# Designing a nanobody against a helix-turn-helix regulator

The target is a helix-turn-helix transcriptional regulator from Bacillota, or possibly one domain of it. The binder is a 115-residue nanobody. Everything said here about structure and binding comes from computational prediction, not measurement.

Target sequence: MSVSYKDLGIKIKNSRKEKNITTKTFAKLLNISVGQLSNIENGNYDVFKLELLYKISDLLDIPLEELLELNINYLKSFLDTTANNSKAQSNYITKLTNTLVISFLAVISNYNYDKNKAEVICNHLIKELNFVKKIHKD

Starting nanobody: QVQLVESGGGLVQAGGSLRLSCAASGFTASSYTLYWYRQAPGKEREWVAAIFRRDGSTEYADSVKGRFTISRDNAKNTVYLQMNSLKPEDTAVYYCYVIKGGGYWGQGTQVTVSA

Here is the predicted structure of the unmutated complex.
């Protein structure tokens, strides 16, 4: 269900190694220090930005949802069971992501999970996130 | 089927220039980050340059920065490495590399820089 910082760091490190990118090269490509990259890969995040995760996702060609181990069927099952699952509070980003996905599933459930309407809603949400991103950069 | 074919290598005198090409097939080159690597005899393969898929920005190893330029021609589905002010230590086999799920290497092109 959730991704710990340690599990995420191990996945980044292993994927980087499998794809023939050294620590020094990867840090250069990400425009961060080798020490910061080591902290990320060991699950010790000193400074964290979502833009860095997108860049890691792009460089390793791993979709962000796969990197973060999001499983929409698992989250759908969570909606159908008790909210009493203590696994969901491991970190702040995981909690926010789960809240967003649960909200999205709640909305598309009103349309009986119609694929076309779900895609329209998802694309609209992505446009809103991109709009917020533009405002914040200024 | 992802394929990368390098060309443009050869023998050149120190201070000279070469332009390497990496023709991509089986995928759209502008949709992925492409890398140049090189391997000198008896040494490990080392990263040289990258061109990023999102914005086409570029990064270079310190040893080549200011001398080498990576670029992309989307109409030809080809990535280039312009190498200027070549030095004997630039002598290597140069490889194009892409990560598309897995990692894919070209066959390489030999660059030899004579004193």
């Amino acid at each position: 269900m959730s991704v710990s910082y340690k599990d995420l760091g191990i996945k980044i490190k292993n994927s980087r190694k499998e794809k023939n990118i050294t620590t020094k090269t990867f840090a250069k490509l990400l425009n961060i220090s080798v020490g910061q990259l080591s902290n990320i890969e060991n699950g010790n995040y000193d400074v964290f930005k979502l833009e860095l995760l997108y860049k890691i996702s792009d460089l390793l060609d791993i979709p962000l949802e796969e990197l973060l181990e999001l499983n929409i069927n698992y989250l759908k099952s969570f909606l159908d069971t008790t909210a009493n699952n203590s696994k969901a509070q491991s970190n702040y980003i995981t909690k926010l992501t789960n809240t967003l996905v649960i909200s999205f599933l709640a909305v598309i459930s009103n349309y009986n999970y119609d694929k076309n309407k779900a895609e329209v809603i998802c694309n609209h949400l992505i446009k809103e996130l991109n709009f917020v991103k533009k405002i914040h950069k200024d | 089927q992802v394929q990368l074919v390098e060309s443009g290598g050869g023998l050149v005198q120190a201070g000279g220039s070469l332009r390497l090409s990496c023709a991509a097939s089986g995928f759209t080159a502008s949709s992925y980050t492409l890398y140049w690597y090189r391997q000198a005899p008896g040494k490990e393969r080392e990263w040289v340059a990258a061109i990023f898929r999102r914005d086409g920005s570029t990064e270079y190893a310190d040893s080549v920065k200011g001398r080498f330029t990576i670029s992309r021609d989307n109409a030809k589905n080809t990535v280039y490495l312009q190498m200027n002010s070549l030095k004997p230590e630039d002598t290597a086999v140069y490889y194009c590399y892409v990560i598309k799920g897995g990692g894919y290497w070209g066959q390489g092109t030999q660059v030899t820089v004579s004193a």

Numbering runs sequentially along each chain, with no antibody scheme. The site spans target K19, N20 and I21, a helical stretch bearing T25, K28 and L29, and the segment D58, L59, L60 and D61. It mixes hydrophobic side chains with charges of both signs.

Substitutions are always in the binder. Each mutant is made from the baseline, the best design so far, and compared with it.

## 1. F52W/I99E

Binder F52, in CDR2, packs against target L29 and L59, while I99, in CDR3, rests on target K19, I21 and L60. Is F52W/I99E predicted to gain or lose affinity?

It loses a great deal of predicted affinity, and no reliable pose emerges. Tryptophan may crowd the leucines, or glutamate may bury a charge against hydrophobic surface. The starting design remains the baseline.

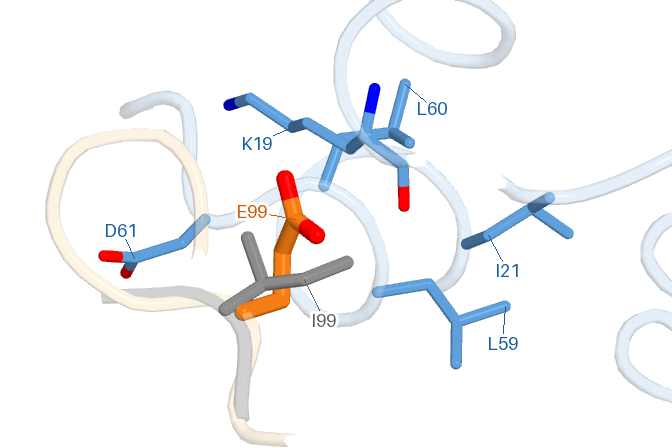
I99E overlaid on the baseline pose near target K19, I21 and L60, with the old side chain gray, the new one orange and target residues blue. In every panel, a dashed line is a polar contact in that particular model; the text goes by what most predictions agree on, which may be fewer bonds.

## 2. G101L

In CDR3, binder G101 hydrogen-bonds through its backbone to target K19 and D61. Should G101L bind more tightly or more loosely?

Far more loosely, by prediction, so it is dropped. The complex has no dependable arrangement. Glycine probably allows a close approach or backbone shape that leucine cannot match.

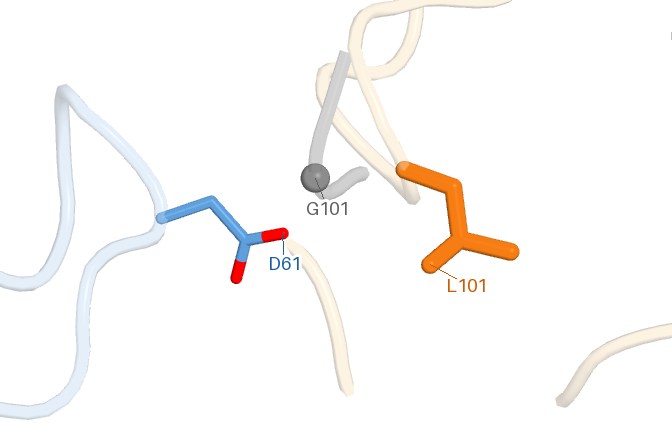
G101L beside target D61.

## 3. A50N

Binder A50, in CDR2, only grazes target L29. Does A50N make the modelled binder stickier?

No, it is predicted to be much less sticky and is discarded. No convincing pose is found. A larger, polar side chain may lack both room and hydrogen-bond partners beside the leucine.

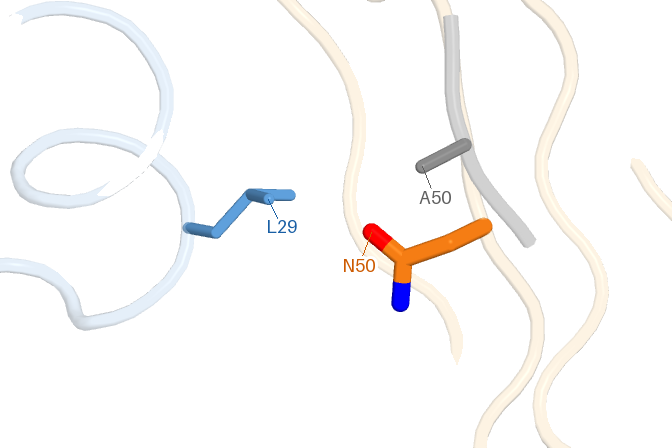
A50N beside target L29.

## 4. F52L/R53L

Binder F52 covers target L29 and L59, and its neighbor R53 forms salt bridges with target D58 and D61. What happens to predicted binding with F52L/R53L?

It probably deteriorates sharply, and the baseline stands. The binder's placement becomes uncertain. Losing the ring could matter, as could leaving the aspartates without a polar partner here, but the two effects cannot be separated.

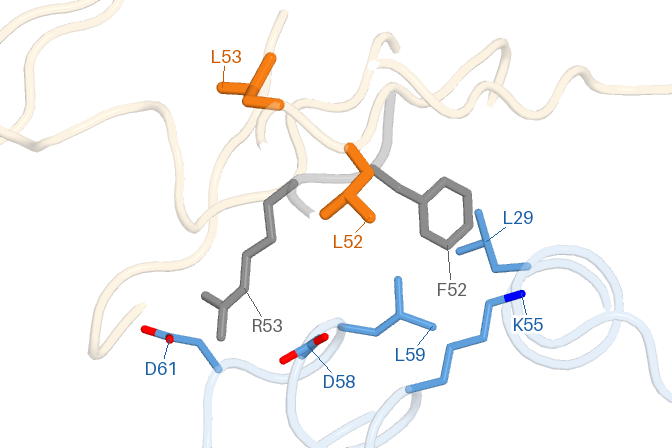
F52L/R53L overlaid on the baseline pose near target L29, D58, L59 and D61.

## 5. E59R

Binder E59, in CDR2, makes only glancing contact with target K28 and L29. Does E59R gain or lose computed affinity?

It gains computed affinity and becomes the baseline. R59 packs on target L29 and hydrogen-bonds to its backbone. Arginine's reach and its ability to donate to a carbonyl apparently outweigh the like charge of nearby target K55, along with lost packing of binder F52 on target L29 and binder I99 on target I21.

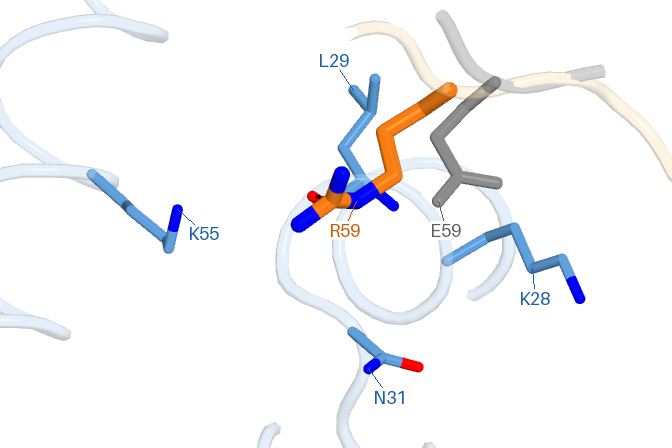
E59R near target K28, L29, N31 and K55.

## 6. Y35S/F52K/Y97R

Binder Y35, in CDR1, packs on target L29 and L59 and hydrogen-bonds to the latter's backbone. F52 now lies against target K55 and L59, while Y97, in CDR3, hydrogen-bonds to target N20 and the K19 backbone. Is tighter or looser binding expected from Y35S/F52K/Y97R?

Much looser binding is expected, and the mutant is set aside. It has no trustworthy pose. Removing three rings while adding positive charges near target lysines plausibly undoes the interface.

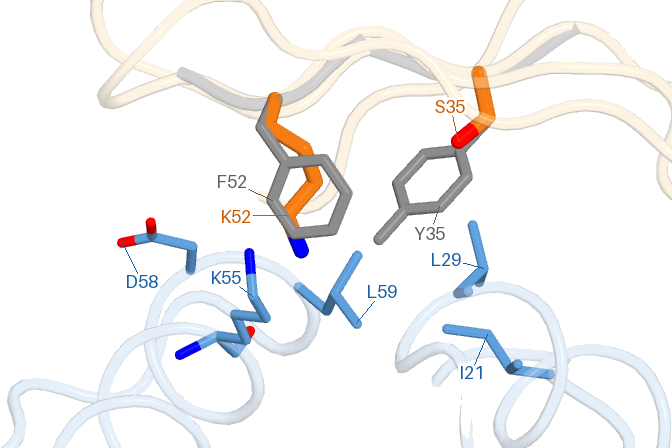
F52K and Y35S overlaid on the baseline pose near target L29, K55 and L59.

## 7. R53H/R54E

In CDR2, binder R53 pairs with target D58 and D61, while R54 pairs with D58 and leans on target Y54. Is R53H/R54E predicted to be stickier?

No, the prediction is less sticky, so both arginines stay. H53 packs on target D58 and E54 makes a backbone hydrogen bond to it. Binder T33 and F52 also pick up contacts with that aspartate, but these seemingly cannot offset lost salt bridges and a negative charge beside an acidic patch.

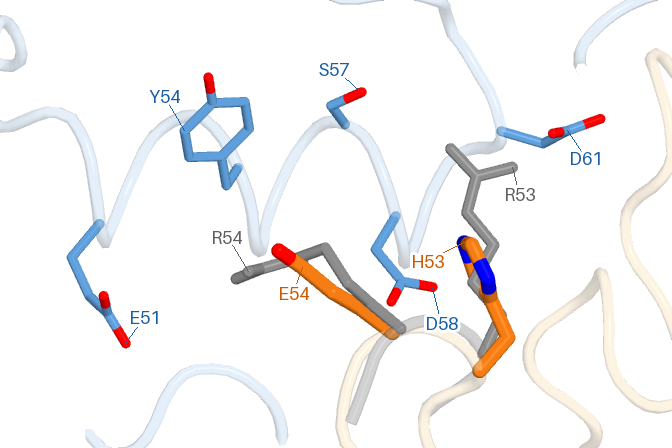
R53H/R54E near target Y54, D58 and D61.

## 8. Y35F/R54H

Binder Y35 packs on target L29 and L59, with a hydrogen bond to the L59 backbone. R54 touches target Y54 and forms a salt bridge with D58. How does modelled binding respond to Y35F/R54H?

It probably improves, and this mutant is the new baseline. F35 keeps the leucine packing without the hydrogen bond, while H54 makes no lasting contact. Binder F52 shifts from target K55 back to L29, and binder I99 regains target I21. Better hydrophobic seating may explain the gain, though neither substitution can be credited alone.

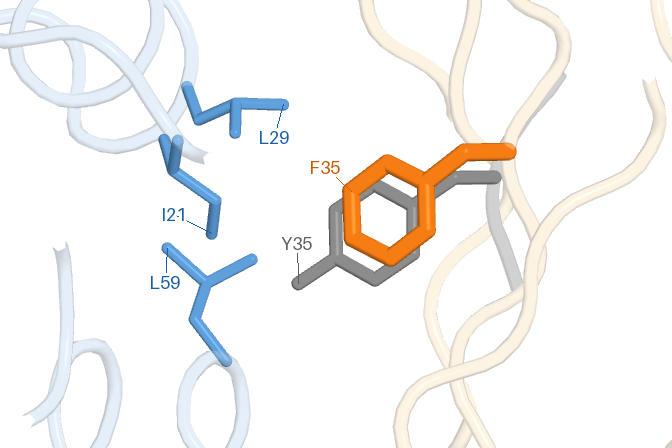
Y35F near target I21, L29 and L59.

## 9. Y32R/R53S/H54W

Binder Y32, in CDR1, packs on target D61, R53 forms a salt bridge with that same aspartate, and H54 has no steady partner. Does Y32R/R53S/H54W raise or lower predicted affinity?

It raises predicted affinity, and all three substitutions are carried forward. R32 forms salt bridges with target D58 and D61 and hydrogen-bonds to the D58 backbone. S53 also hydrogen-bonds to target D58, while W54 spreads across target Y54, K55, D58 and L59. Binder R59 moves from target L29 to K28. The likely benefit is a division of labor, with CDR1 supplying the charge and CDR2 a broad aromatic surface.

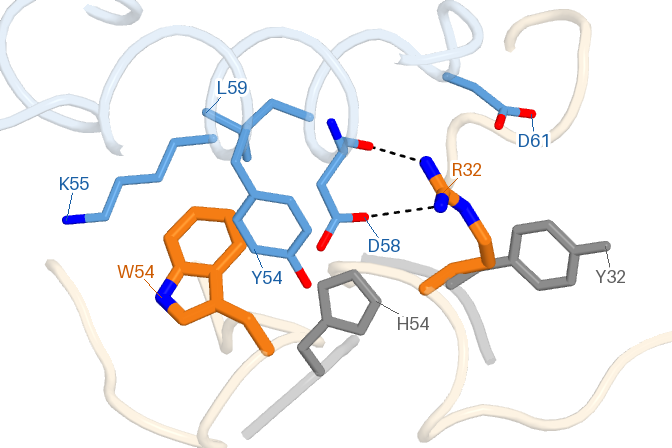
H54W and Y32R near target Y54, K55, D58, L59 and D61.

## 10. W54R

Binder W54 lies across target Y54, K55, D58 and L59. Does the computed complex become tighter or looser with W54R?

The prediction is far looser, so tryptophan stays. R54 retains packing only on target Y54, with a backbone hydrogen bond to D58. Binder R32 also loses its bonds to target D58. This lone substitution suggests that, in this baseline, the large ring both covers the helix and steadies neighboring contacts.

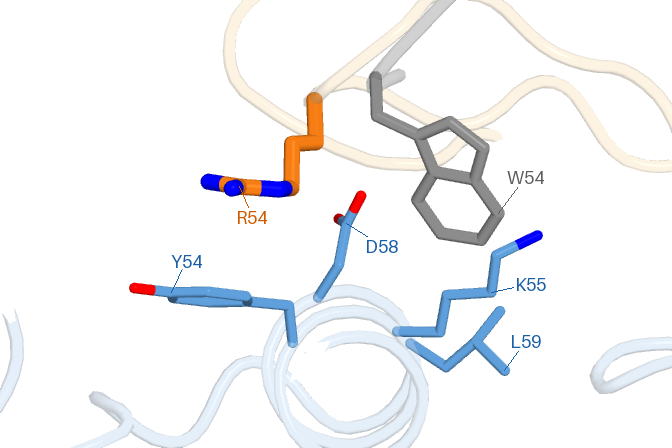
W54R near target Y54, K55, D58 and L59.

## 11. F35Y/Y97S/I99R

Binder F35 rests on target L29, Y97 hydrogen-bonds to target K19 and N20, and I99 packs on target K19 and L60. Should F35Y/Y97S/I99R be stickier?

No, it is predicted to be far less sticky and is not kept. Y35 still meets target L29, but S97 has no stable contact and R99 packs only on target I21. Binder R32 loses its hold on target D58. The CDR3 changes are the likelier cause, since serine is short and arginine brings charge to a largely hydrophobic spot.

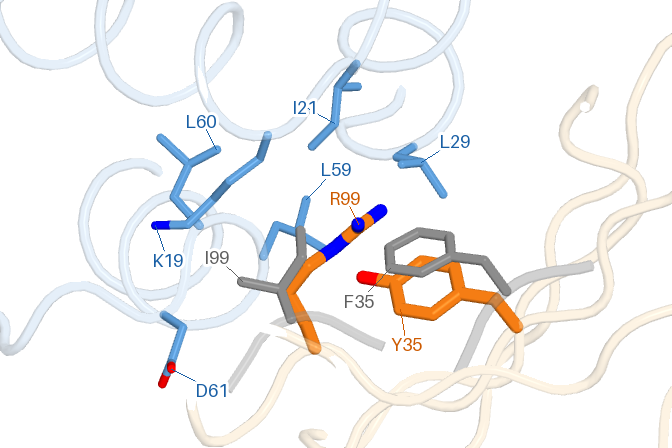
I99R and F35Y near target K19, I21, L29 and L60.

## 12. F35K/R59F

Binder F35 contacts target L29, while R59 lies along target K28 and hydrogen-bonds to its backbone. What does F35K/R59F do to expected binding?

It probably weakens it greatly, leaving the baseline unchanged. No credible pose results. Lysine would put a charge against leucine, and phenylalanine cannot donate arginine's hydrogen bond, so either could be responsible.

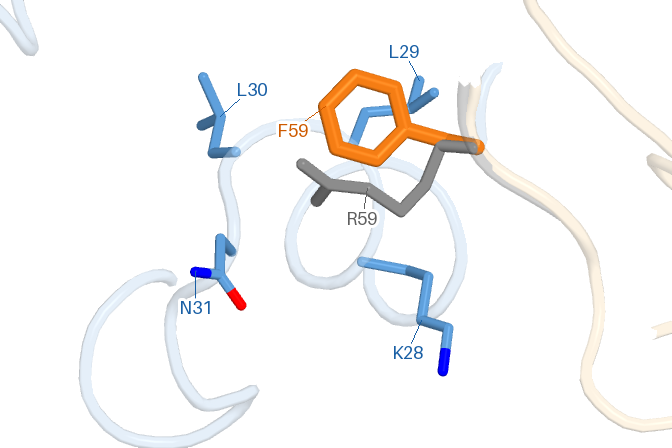
R59F overlaid on the baseline pose near target K28, L29, L30 and N31.

## 13. F35Y/F52I

Binder F35 and F52 both pack on target L29, and F52 also reaches target L59. Is affinity predicted to rise or fall with F35Y/F52I?

Neither: predicted affinity is about level, and the baseline is retained. Y35 keeps its packing, while I52 only brushes the leucines. Binder R59 and I99 gain contact with target L29 and I21 respectively, though other packing is lost. Evidently position 35 can accept a hydroxyl, and position 52 can do without a ring in this setting.

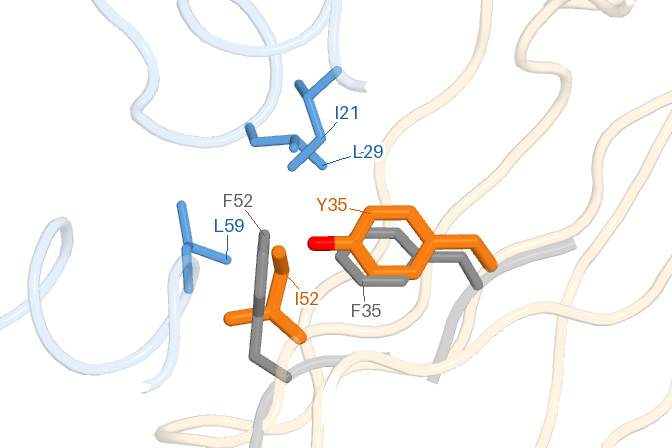
F35Y/F52I near target I21, L29 and L59.

## 14. F35Y/F52E/I99F

Binder F35 and F52 share target L29, F52 also meets target L59, and I99 sits on target K19 and L60. Would F35Y/F52E/I99F be expected to bind more tightly or more loosely?

Much more loosely, according to the prediction, and it is dropped. Its pose is unresolved. Because F35Y was tolerated in the previous mutant, suspicion falls on glutamate against the leucines or a bulky ring at position 99.

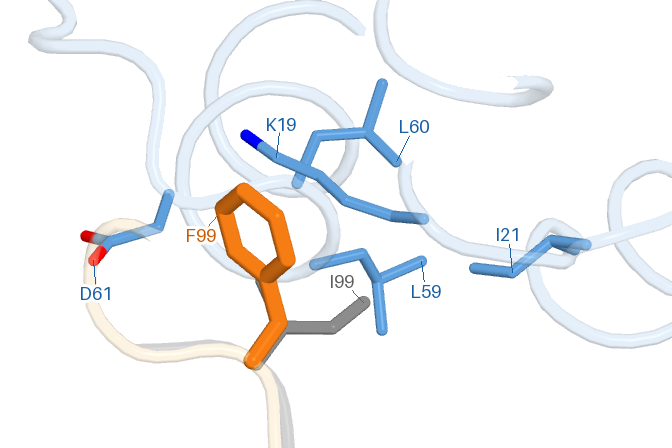
I99F overlaid on the baseline pose near target K19, I21 and L60.

## 15. F52L/Y97H/I99V

Binder F52 packs on target L29 and L59, Y97 bonds to target K19 and N20, and I99 touches target K19 and L60. Does F52L/Y97H/I99V make for a stickier modelled binder?

No, the model is much less sticky, and the baseline holds. L52 skims the leucines, H97 has no steady partner, and V99 keeps only target L60. Binder R32 again lets go of target D58. Since similarly light contact from I52 was tolerated, the shorter CDR3 side chains are the more plausible explanation.

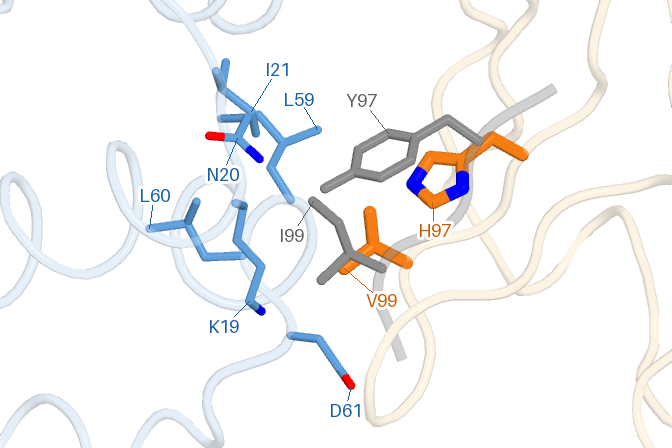
I99V and Y97H near target K19, N20 and L60.

## 16. A50L/Y97N

Binder A50 sits at the edge of contact with target L29, and Y97 hydrogen-bonds to target N20 and the K19 backbone. What becomes of predicted binding with A50L/Y97N?

It probably deteriorates severely, so neither substitution is kept. The binder finds no well-defined placement. Leucine may overfill position 50, consistent with A50N, and asparagine may be too short to replace tyrosine.

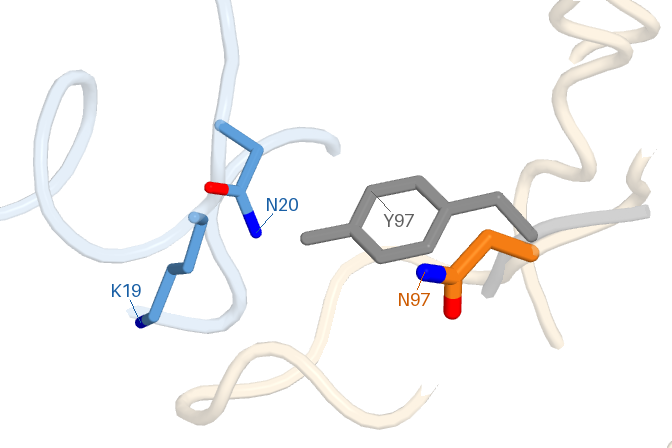
Y97N overlaid on the baseline pose near target K19 and N20.

## 17. A29F

Binder A29, in CDR1, has no persistent target contact. Does A29F gain or lose modelled affinity?

Neither: modelled affinity hardly changes, and alanine stays. F29 also makes no steady contact, though binder R59 shifts its packing from target K28 to L29. A larger side chain presumably adds little where it cannot reach the target.

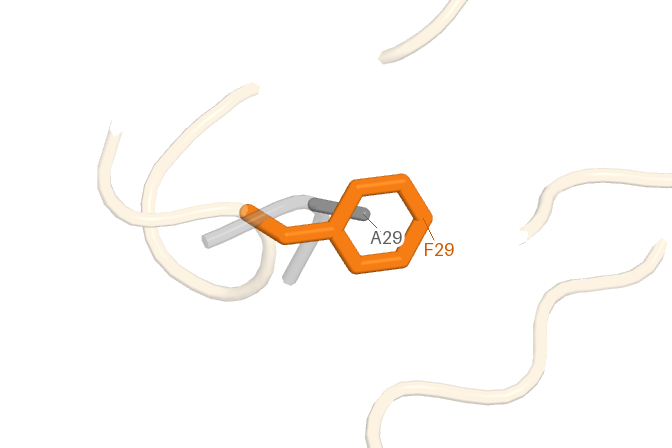
A29F, with the earlier binder overlaid on the new pose and no target residue close enough to draw.

## 18. G102S

Binder G102, in CDR3, makes no regular contact with the target. Is G102S predicted to bind more tightly or more loosely?

Neither: it is predicted to bind about as well, and the baseline is kept. S102 likewise stays clear of the target, which probably explains the tolerance.

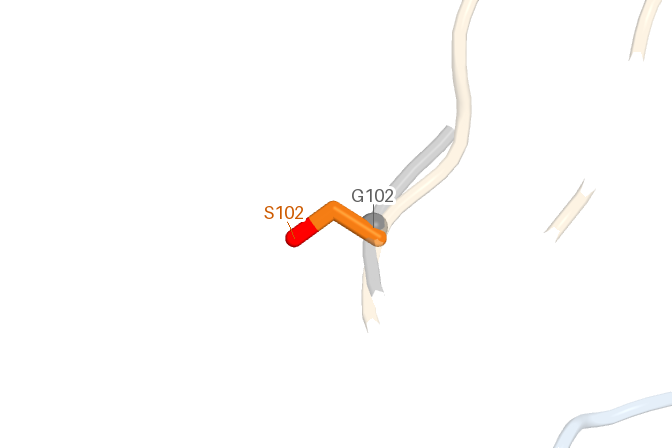
G102S, with no target residue close enough to draw.

## What this target wants

The best design is mutant 9, which differs from the start by Y32R/Y35F/R53S/R54W/E59R. Its predicted binding is far better, and its modelled interface is well defined.

Final nanobody: QVQLVESGGGLVQAGGSLRLSCAASGFTASSRTLFWYRQAPGKEREWVAAIFSWDGSTRYADSVKGRFTISRDNAKNTVYLQMNSLKPEDTAVYYCYVIKGGGYWGQGTQVTVSA

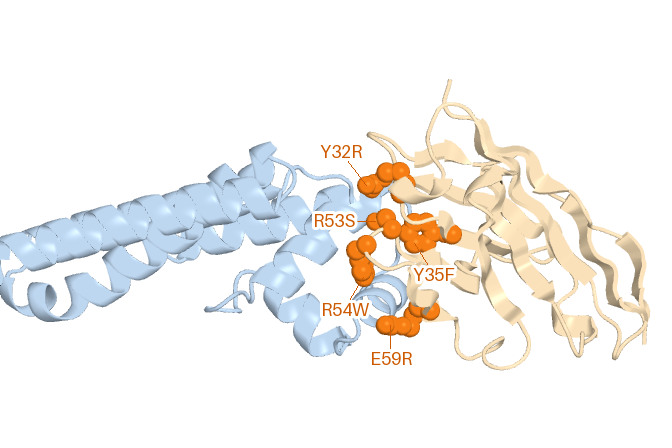
The final complex, with the target pale blue, the binder pale orange and side chains that differ from the start as orange spheres.

The predictions favor hydrophobic cover for target L29 and L59: an aromatic residue at binder 35, phenylalanine or possibly isoleucine at 52, and framework W47 alongside. Tryptophan at binder 54 extends that cover over target Y54 and K55. Acidic target D58 and D61 suit a positive partner, here binder R32, supported by a hydrogen bond from S53. Arginine at binder 59 reaches the target backbone around K28 and L29, while binder D62 pairs with the K28 charge.

Around target K19, N20 and L60, the predictions favor keeping binder Y97 for its long hydrogen-bonding reach and I99 for its aliphatic fit, though neither was changed alone. Framework Y37 and W105 also hold target N20.

The predictions argue against enlarging binder A50 or G101 and against trading W54 for arginine. Mutants that shorten Y97 or put charge at binder 35, 52 or 99 also fare poorly, always in combination with other changes. Substitutions away from the interface, as at binder 29 and 102, bring no predicted gain.